The target is a DUF4258 domain-containing protein from Sorangium.

Target sequence: MISPAEIEAAINAGEVVEDYPEDMRGHSCLLLGSRDGGRPIHVVCAPKPDYLAFITAYIPHADQWSTDFRKRR

Starting nanobody, numbered sequentially along its chain: QVQLVESGGGLVQAGGSLRLSCAASGSTFRNNLRGWYRQAPGKQRELVAAIFGRISANYADSVKGRFTISRDNAKNTVYLQMNSLKPGDTAVYYCNLLRLVGLKSVNYWGQGTQVTVSS

The two are predicted to dock like this:
């Protein structure tokens, strides 16, 4: 389970690795963050004009992502 | 605590350009959502442009192609380049910074800077 603190850190300081300007919920993006030991997490959020909407977080699957988890295979 | 300092407003002829700056200090993060809003007399405040992280920018339809938001994280400053200005762009422009604290959005605002576009 990914903690609220890990999600907040990824949103505030993680790397934006994909941008979804035409998502169904409006503009959203995918952030790469990390947990203890440098293990990757992905967080999806939607920056709205006056709030940041958290959508989902997950451990990216190595079969679907590059070694650094920045690009889809 | 976040403080925002705006600069660059003023009077300009239609067709002209201005660049607004908003320097932030205090407890900020790399990905803080930074934005520009405007309010003309008798109108509601409206979003002009916002940027999240390095690349996730949004623009109001009325300014697309004319205005560009950009971000310099080394200076903790965002810019709004305003080209091809029209009298309808006349407003007080406010910069905004939004950060998460405990997964809650906290907004900070500048004092506003007047932009006046003469016909």
């Amino acid at each position: 389970m990914i903690s609220p603190a890990e999600i907040e850190a990824a949103i505030n300081a993680g790397e934006v690795v994909e941008d979804y300007p035409e998502d169904m919920r409006g503009h959203s993006c995918l952030l790469l963050g990390s947990r203890d030991g440098g293990r990757p997490i992905h967080v999806v959020c939607a920056p709205k004009p006056d709030y940041l909407a958290f959508i989902t977080a997950y451990i990216p699957h190595a079969d679907q992502w590059s070694t650094d988890f920045r690009k889809r295979r | 605590q976040v403080q925002l300092v705006e600069s660059g407003g003023g009077l300009v002829q239609a067709g002209g350009s201005l660049r607004l700056s908003c320097a932030a200090s205090g407890s900020t993060f790399r990905n803080n959502l930074r934005g520009w809003y405007r309010q003309a007399p008798g109108k509601q405040r409206e979003l002009v442009a916002a940027i999240f992280g390095r690349i996730s920018a949004n623009y109001a339809d009325s300014v697309k192609g004319r205005f560009t938001i950009s971000r310099d994280n080394a200076k903790n400053t965002v810019y709004l380049q305003m080209n091809s200005l029209k009298p309808g762009d006349t407003a007080v422009y406010y910069c905004n910074l939004l950060r998460l604290v405990g997964l809650k959005s906290v907004n900070y605002w500048g004092q506003g800077t007047q932009v006046t576009v003469s016909s």

Nothing was measured at the bench: all structures and effects on binding were predicted by a model.

## Design 1: F52H+L100F

The F52H+L100F mutant was predicted to bind far less avidly than the starting nanobody, which remained the current lead. Binder Phe52, in CDR2, had rested on a largely hydrophobic target patch of Ile11, Val16, Cys29, Leu31, Cys45, Pro47 and Leu52. Binder Leu100, in CDR3, had touched target Glu8, Ile11 and Leu52, its backbone hydrogen-bonding to Asn12. The mutant could not be placed reliably. Polar histidine may have suited the patch poorly, or phenylalanine may have fitted badly at 100.

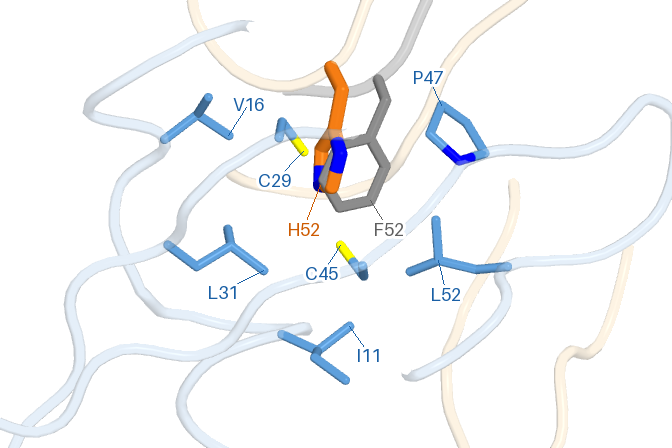
F52H, with the old side chain in gray, the new one in orange and target residues, including Ile11, Val16 and Leu52, in blue. Throughout, dashed lines are the polar contacts of just the one model drawn; the text goes by what most predictions agree on, which may be fewer bonds.

## Design 2: L100E+L103D

The L100E+L103D change hurt predicted binding severely. Both binder leucines had lain against target Glu8, with Leu103 also touching Pro4 and donating a backbone hydrogen bond to Glu8. No dependable complex emerged. Carboxylates here would replace nonpolar contact with negative charge beside an acidic residue, a plausible reason for the loss.

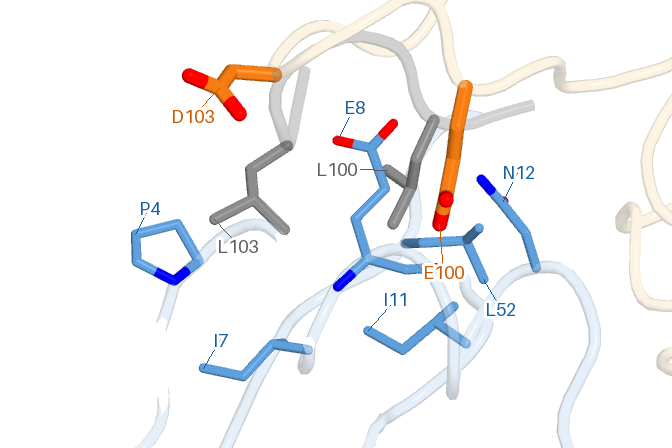
L100E+L103D laid onto the earlier design's pose, near target Pro4, Glu8, Ile11 and Leu52.

## Design 3: F52Y+L100P

Following F52Y+L100P, the target was expected to be bound far worse than by the current lead. The binding geometry became uncertain, leaving the cause to inference. Tyrosine at binder position 52 would bring a hydroxyl into the hydrophobic patch. Proline at 100 would constrain CDR3 and remove the backbone NH where the loop had hydrogen-bonded to target Asn12.

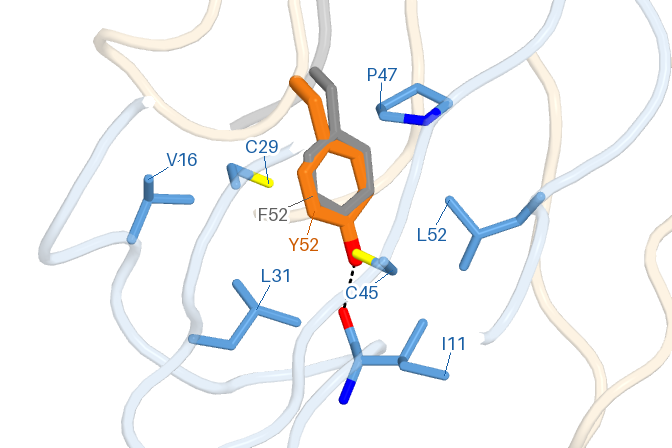
F52Y beside target Ile11, Val16, Cys29, Leu31 and Leu52.

## Design 4: F52I+L98T

With F52I+L98T installed, the nanobody was modelled as an inferior binder. Binder Ile52 only grazed target Cys29, Pro47 and Leu52. In CDR3, binder Leu98 had covered target Asp50, Tyr51 and Leu52, whereas threonine reached just Tyr51. Both smaller side chains probably left space unfilled, which gains elsewhere, including a hydrogen bond from binder Tyr37 to the target Asp50 backbone, did not offset.

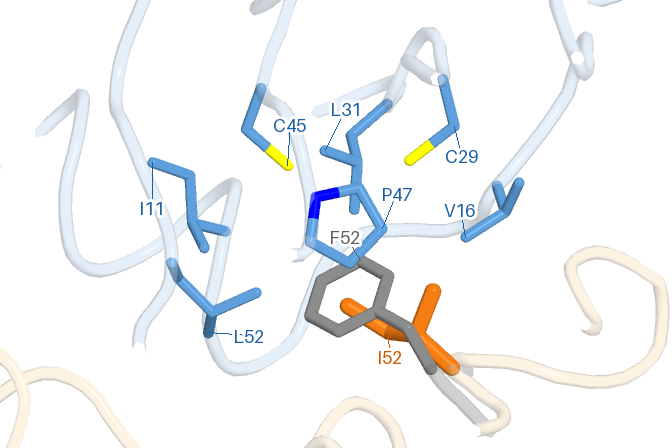
F52I against the target patch that includes Cys29, Pro47 and Leu52.

## Design 5: F52W+L100I

The computed affinity of the F52W+L100I variant came out behind that of the current lead. Both binder positions stayed hydrophobic, yet no trustworthy arrangement on the target was found. Shape may therefore have mattered as well as greasiness: tryptophan is larger than phenylalanine, and isoleucine branches closer to the backbone than leucine.

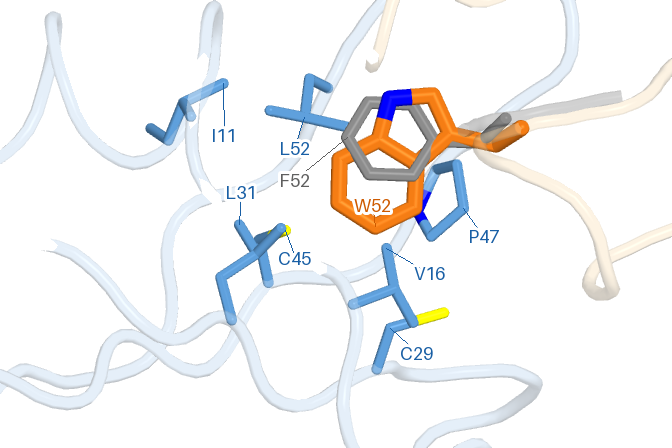
F52W with target Ile11, Val16, Cys45, Pro47 and Leu52.

## Design 6: S56D+N96A

Predicted binding after S56D+N96A was on par with that of the current lead, and neither mutation was kept. Binder Ser56, in CDR2, had hydrogen-bonded to target Asp19, while aspartate merely brushed His27. Alanine at binder position 96 gave up the asparagine's faint contact with target Pro49. Both original interactions appeared dispensable.

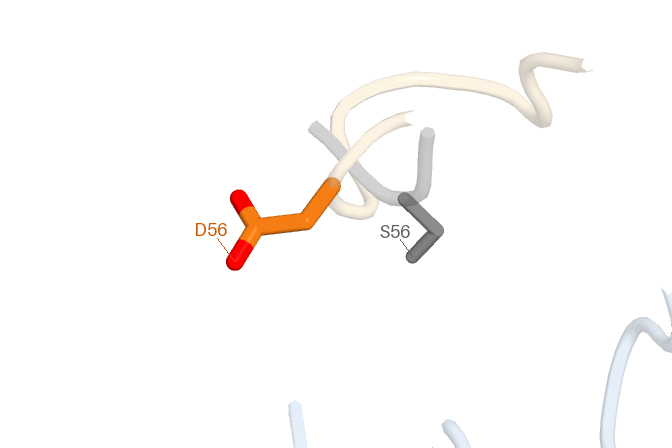
S56D, with the old binder laid onto the new pose and no target residue close enough to be drawn.

## Design 7: L100Y+L103I

The L100Y+L103I mutant was expected to bind much less avidly than the current lead. The contacts of the two binder leucines with the target helix around Glu8 gave way to an uncertain placement. A bulky ring at 100 or a β-branched residue at 103 could have disturbed the seating of CDR3.

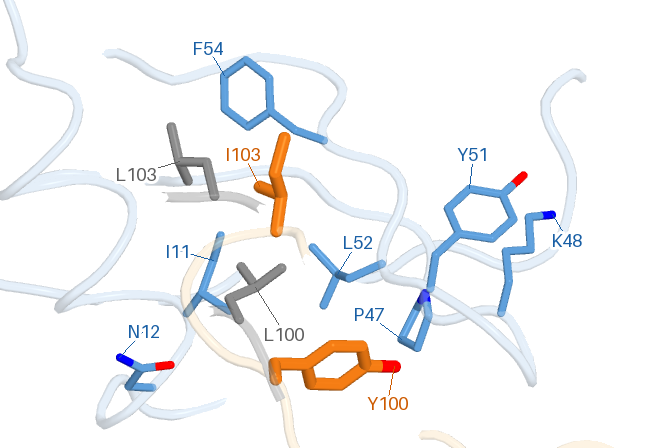
L100Y+L103I with target Ile11, Asn12, Tyr51 and Leu52 among the residues drawn.

## Design 8: R30S

The R30S change was neutral for predicted binding and was not adopted. Binder Arg30, in CDR1, had leaned on target Ala13 and hydrogen-bonded to its backbone, whereas serine made only glancing contact with Asn12 and Ala13. This single mutation suggested that the arginine contributed little. A hydrogen bond in a structure need not add much, since water can offer the same.

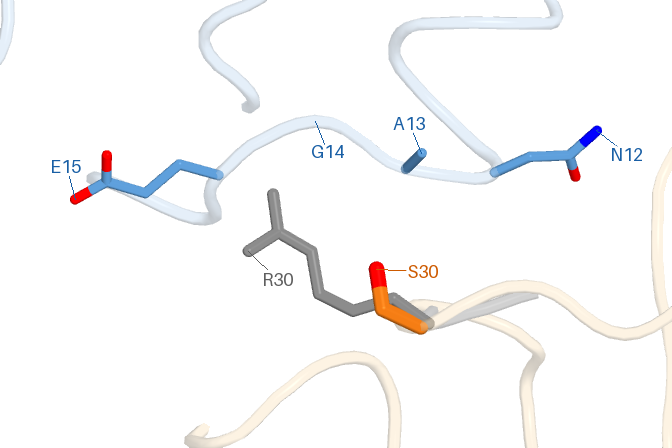
R30S next to target Asn12, Ala13, Gly14 and Glu15.

## Design 9: S56P+N58R

Following S56P+N58R, the target was predicted to be bound about as well as by the current lead, which stayed unchanged. Binder Pro56 exchanged the serine's hydrogen bond to target Asp19 for contact with His27. Binder Arg58 lay against target Pro49, abandoning the asparagine's hydrogen bond to His27. Although binder Phe52 also lost some packing, this stretch of CDR2 seemed to tolerate rearrangement.

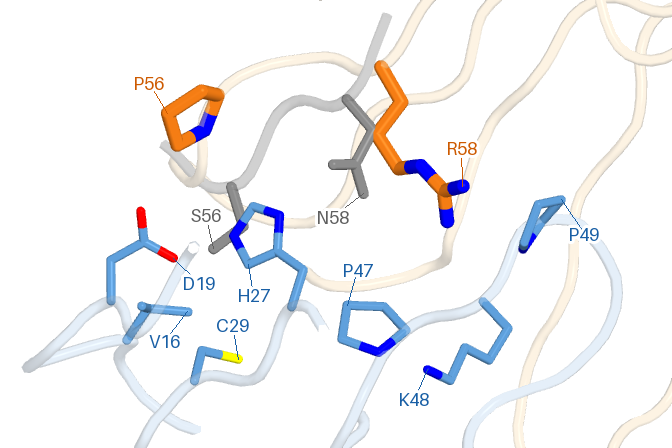
S56P+N58R near target Asp19, His27 and Pro49.

## Design 10: N31V+L33D

With N31V+L33D installed, the nanobody was predicted to be a much inferior binder. In CDR1, binder Asn31 had hydrogen-bonded to the backbone of target Ile11, Asn12 and Gly14, at the end of a helix, and binder Leu33 had touched target Pro47. The mutant had no reliable docked structure. Valine cannot make side-chain hydrogen bonds, and aspartate would put a charge against a nonpolar ring, so either might have been responsible.

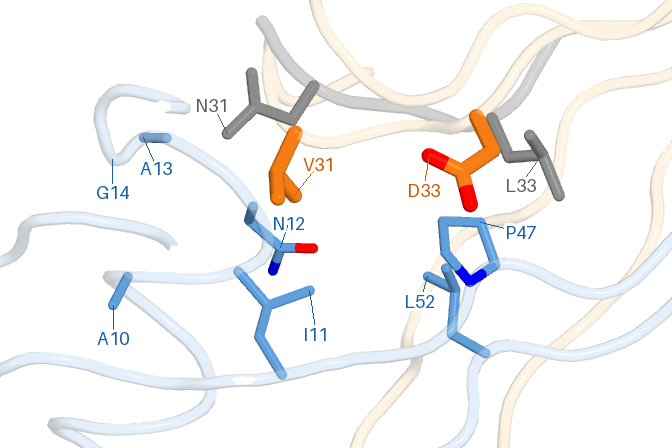
N31V+L33D laid onto the earlier design's pose, with target Ile11, Asn12, Gly14 and Pro47.

## Design 11: R54N+S105N

The modelled affinity of the R54N+S105N variant came out ahead, and it became the current lead. Binder position 54 made no lasting target contact before or after. Binder Asn105, like the serine, lay against target Tyr51 and hydrogen-bonded to the Leu52 backbone.

The differences arose elsewhere. Binder Leu33 moved from target Pro47 toward Asp50 and Tyr51, and binder Ala50 met target Pro49 as binder Tyr37 lost its hydrogen bond there. The contacts did not clearly explain the gain, and neither mutation could be credited alone.

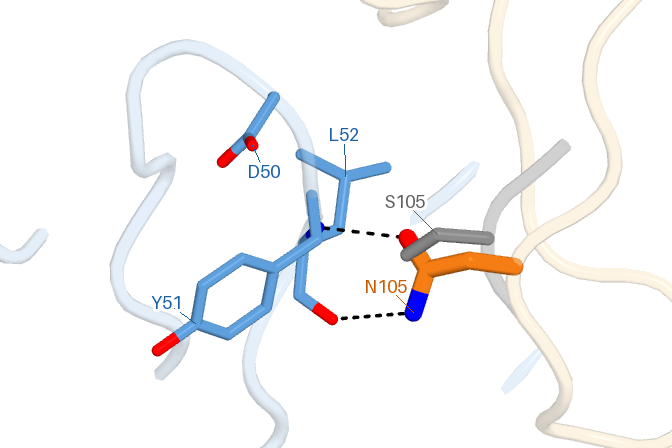
S105N beside target Asp50, Tyr51 and Leu52.

## Design 12: F29Q

Computed binding after F29Q matched that of the current lead, so the mutation was left behind. Glutamine at this binder CDR1 position touched target Asn12 and Ala13 just as phenylalanine had. An aromatic ring was apparently unnecessary on this partly polar surface.

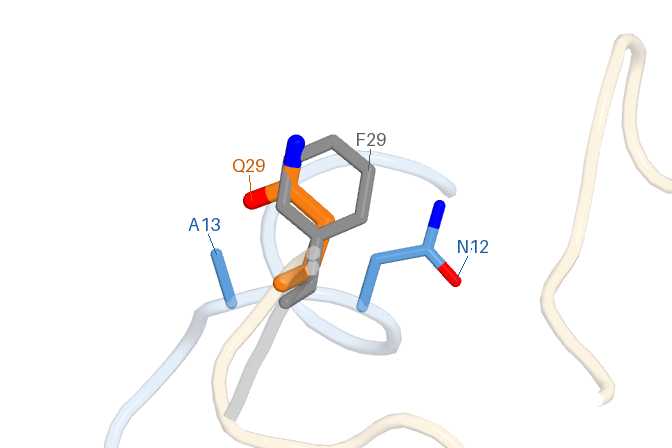
F29Q against target Asn12 and Ala13.

## Design 13: N58R+N105Q

The N58R+N105Q mutant was predicted to bind less avidly than the current lead. Binder position 58 touched target Pro49 with either side chain. Binder Gln105 kept the Tyr51 contact and the hydrogen bond to the target Leu52 backbone, adding packing against Leu52. However, the contacts that binder Leu33 and Ala50 had gained in design 11 disappeared. Since N58R had been tolerated alongside S56P, the longer glutamine may have shifted the interface, though it was not tested alone.

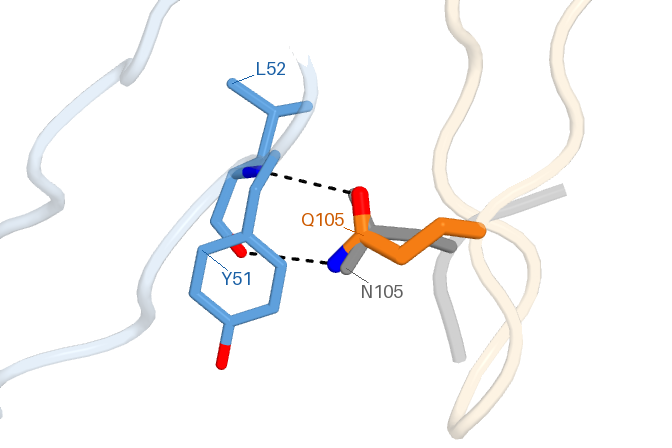
N105Q with target Tyr51 and Leu52.

## Design 14: N31H+L100N

The N31H+L100N change greatly hurt modelled binding. Binder His31 lost the asparagine's hydrogen bonds to the backbone of target Ile11, Asn12 and Gly14, and only skimmed Asn12. Binder Asn100 retained the main-chain hydrogen bond to target Asn12 and contact with Ile11, but no longer reached Leu52. A polar anchor and a hydrophobic contact were thus lost together, and both may have counted.

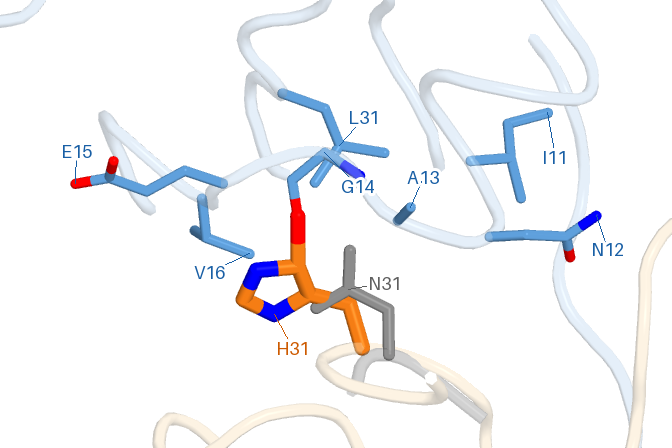
N31H near target Ile11, Asn12, Ala13 and Gly14.

## Design 15: N31F+F52K

Following N31F+F52K, the target was expected to be bound much worse than by the current lead. No credible binding mode was obtained. Phenylalanine at binder position 31 could not supply the amide's hydrogen bonds to the target backbone. Lysine at 52 would bring a charge to target Cys45, Pro47 and Leu52, where shedding its water would probably be costly.

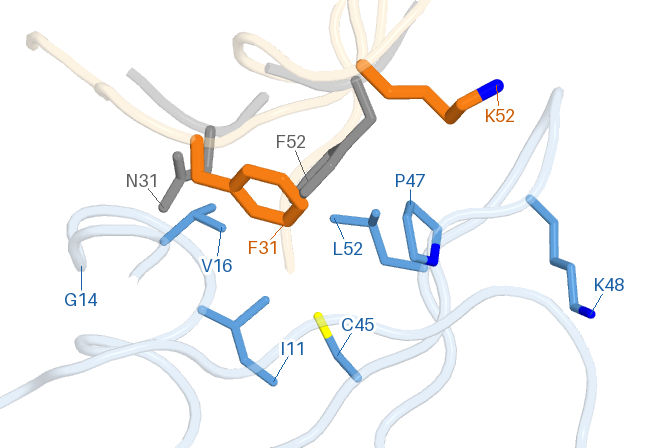
N31F+F52K with target Ile11, Gly14, Cys45, Pro47 and Leu52.

## Design 16: L33H

With L33H installed, the nanobody was modelled as a superior binder and became the current lead. Binder Leu33 had rested against target Asp50, Tyr51 and Leu52. Histidine kept the Leu52 contact and hydrogen-bonded to the backbone of target Lys48 and Pro49, whose carbonyls plausibly suited an imidazole donor better than a hydrocarbon.

CDR1 also rearranged, with binder Asn32 taking over from Asn31 the hydrogen bonds to the target Ile11 and Asn12 backbone. The gain belonged to this one mutation, but could have come through either effect.

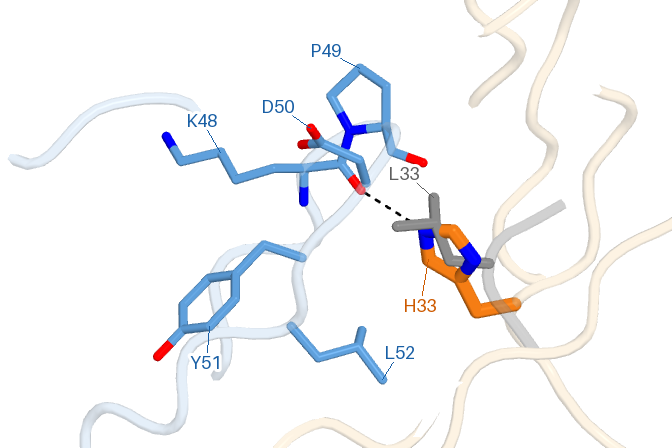
L33H beside target Lys48, Pro49, Asp50, Tyr51 and Leu52.

## Design 17: S56P+G102D

The predicted affinity of the S56P+G102D variant came out ahead, making it the current lead. Binder position 56 remained marginal, its light contact shifting from target His27 to Asp19. Binder Asp102 preserved the glycine's backbone hydrogen bond to target Glu8. Elsewhere, binder Phe52 regained target Ile11 and binder Ile55 reached His27, while binder His33 lost its Lys48 hydrogen bond and Leu52 contact.

Both replacements restrict backbone motion and might have steadied their loops. The contacts alone did not explain the gain or show which mutation supplied it.

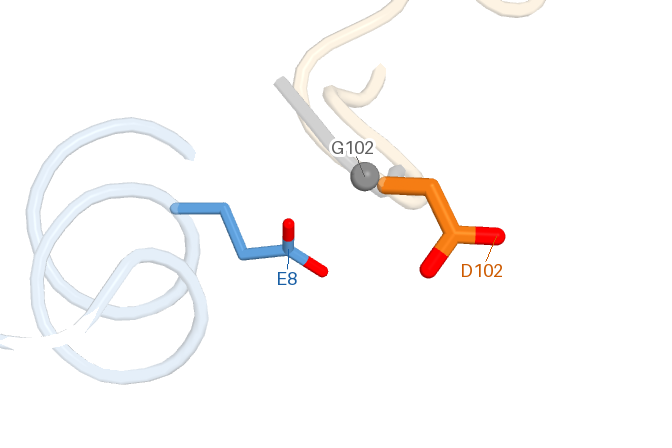
G102D next to target Glu8.

## Design 18: N32G+F52I

Modelled binding after N32G+F52I was far worse than that of the current lead. Binder Asn32 had hydrogen-bonded to the backbone of target Ile11, Asn12 and Gly14, and glycine left only faint contact in that region. Binder Ile52 touched target Val16, Cys29 and Leu31, but lost Ile11, Cys45, Pro47 and Leu52. As in design 4, isoleucine covered less of the patch than phenylalanine. A new hydrogen bond from binder Asn31 to the target Ala13 backbone was evidently insufficient compensation.

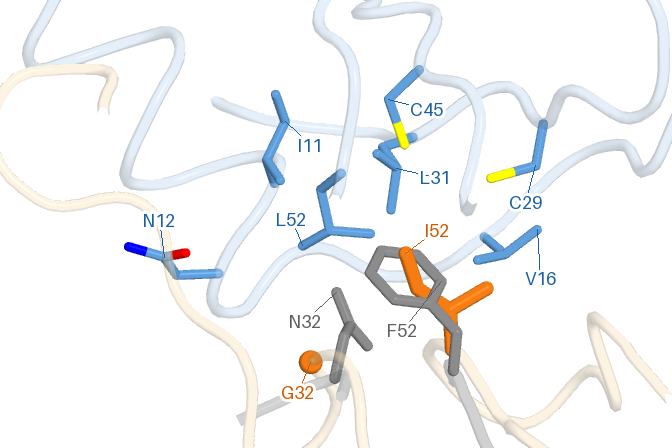
N32G+F52I with target Ile11, Asn12, Val16, Cys29 and Leu31.

## Design 19: L100E+D102T

The L100E+D102T mutant was predicted to bind far less avidly than the current lead. Both binder positions kept their backbone hydrogen bonds, 100 to target Asn12 and 102 to Glu8. Binder Glu100 still touched target Ile11 and Leu52 and now met Glu8 too, while binder Leu98 lost target Asp50 and Leu52. A carboxylate between hydrophobic residues and another glutamate was probably unfavorable despite the retained contacts, although D102T may have contributed.

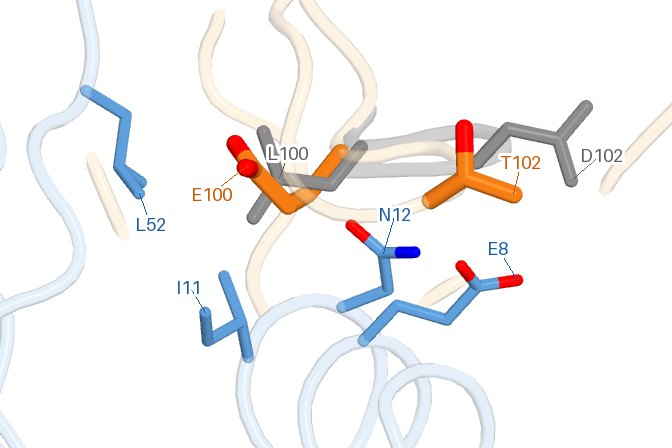
L100E+D102T beside target Glu8, Ile11, Asn12 and Leu52.

## The final design

The best design overall was design 17, carrying L33H+R54N+S56P+G102D+S105N. It was predicted to bind far better than the starting nanobody, and its interface was modelled with confidence.

Final sequence: QVQLVESGGGLVQAGGSLRLSCAASGSTFRNNHRGWYRQAPGKQRELVAAIFGNIPANYADSVKGRFTISRDNAKNTVYLQMNSLKPGDTAVYYCNLLRLVDLKNVNYWGQGTQVTVSS

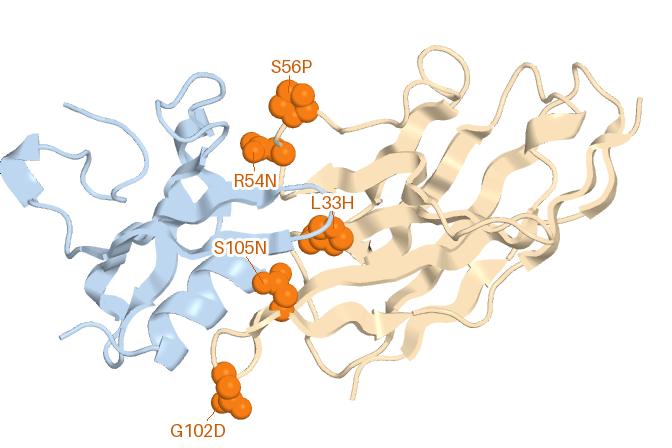
The final complex, with the target in pale blue, the binder in pale orange and the side chains that differ from the start as orange spheres.

## What the target wants from a binder

The predictions favored a closely fitted hydrophobic center. Binder Phe52 covered the target patch from Ile11 and Val16 to Pro47 and Leu52, and binder Leu100 shared Ile11 and Leu52. Every design that replaced either fared worse, although each carried a second mutation. Binder Leu98, against target Asp50, Tyr51 and Leu52, and binder Leu103, against target Pro4 and Ile7, also appeared worth keeping on more limited evidence.

Around this center, the predictions favored hydrogen bonds to the target backbone. A CDR1 asparagine, first Asn31 and finally Asn32, engaged the helix end at target Ile11 to Gly14. Binder His33 bonded to target Pro49 and was the only improvement isolated as a single mutation. Binder Asn105 bonded to target Leu52, and the CDR3 main chain held target Glu8 and Asn12. Binder positions 29, 30 and 56 seemed permissive, while Asn54, Pro56, Asp102 and Asn105 were favored only as members of pairs.

The predictions argued against polar, charged or differently shaped side chains at binder positions 52 and 100, and against removing the anchoring CDR1 asparagine. Acidic residues near target Glu8 depended on position: designs with them at 100, or at both 100 and 103, did poorly, whereas Asp102, which bonded through its backbone, was accommodated.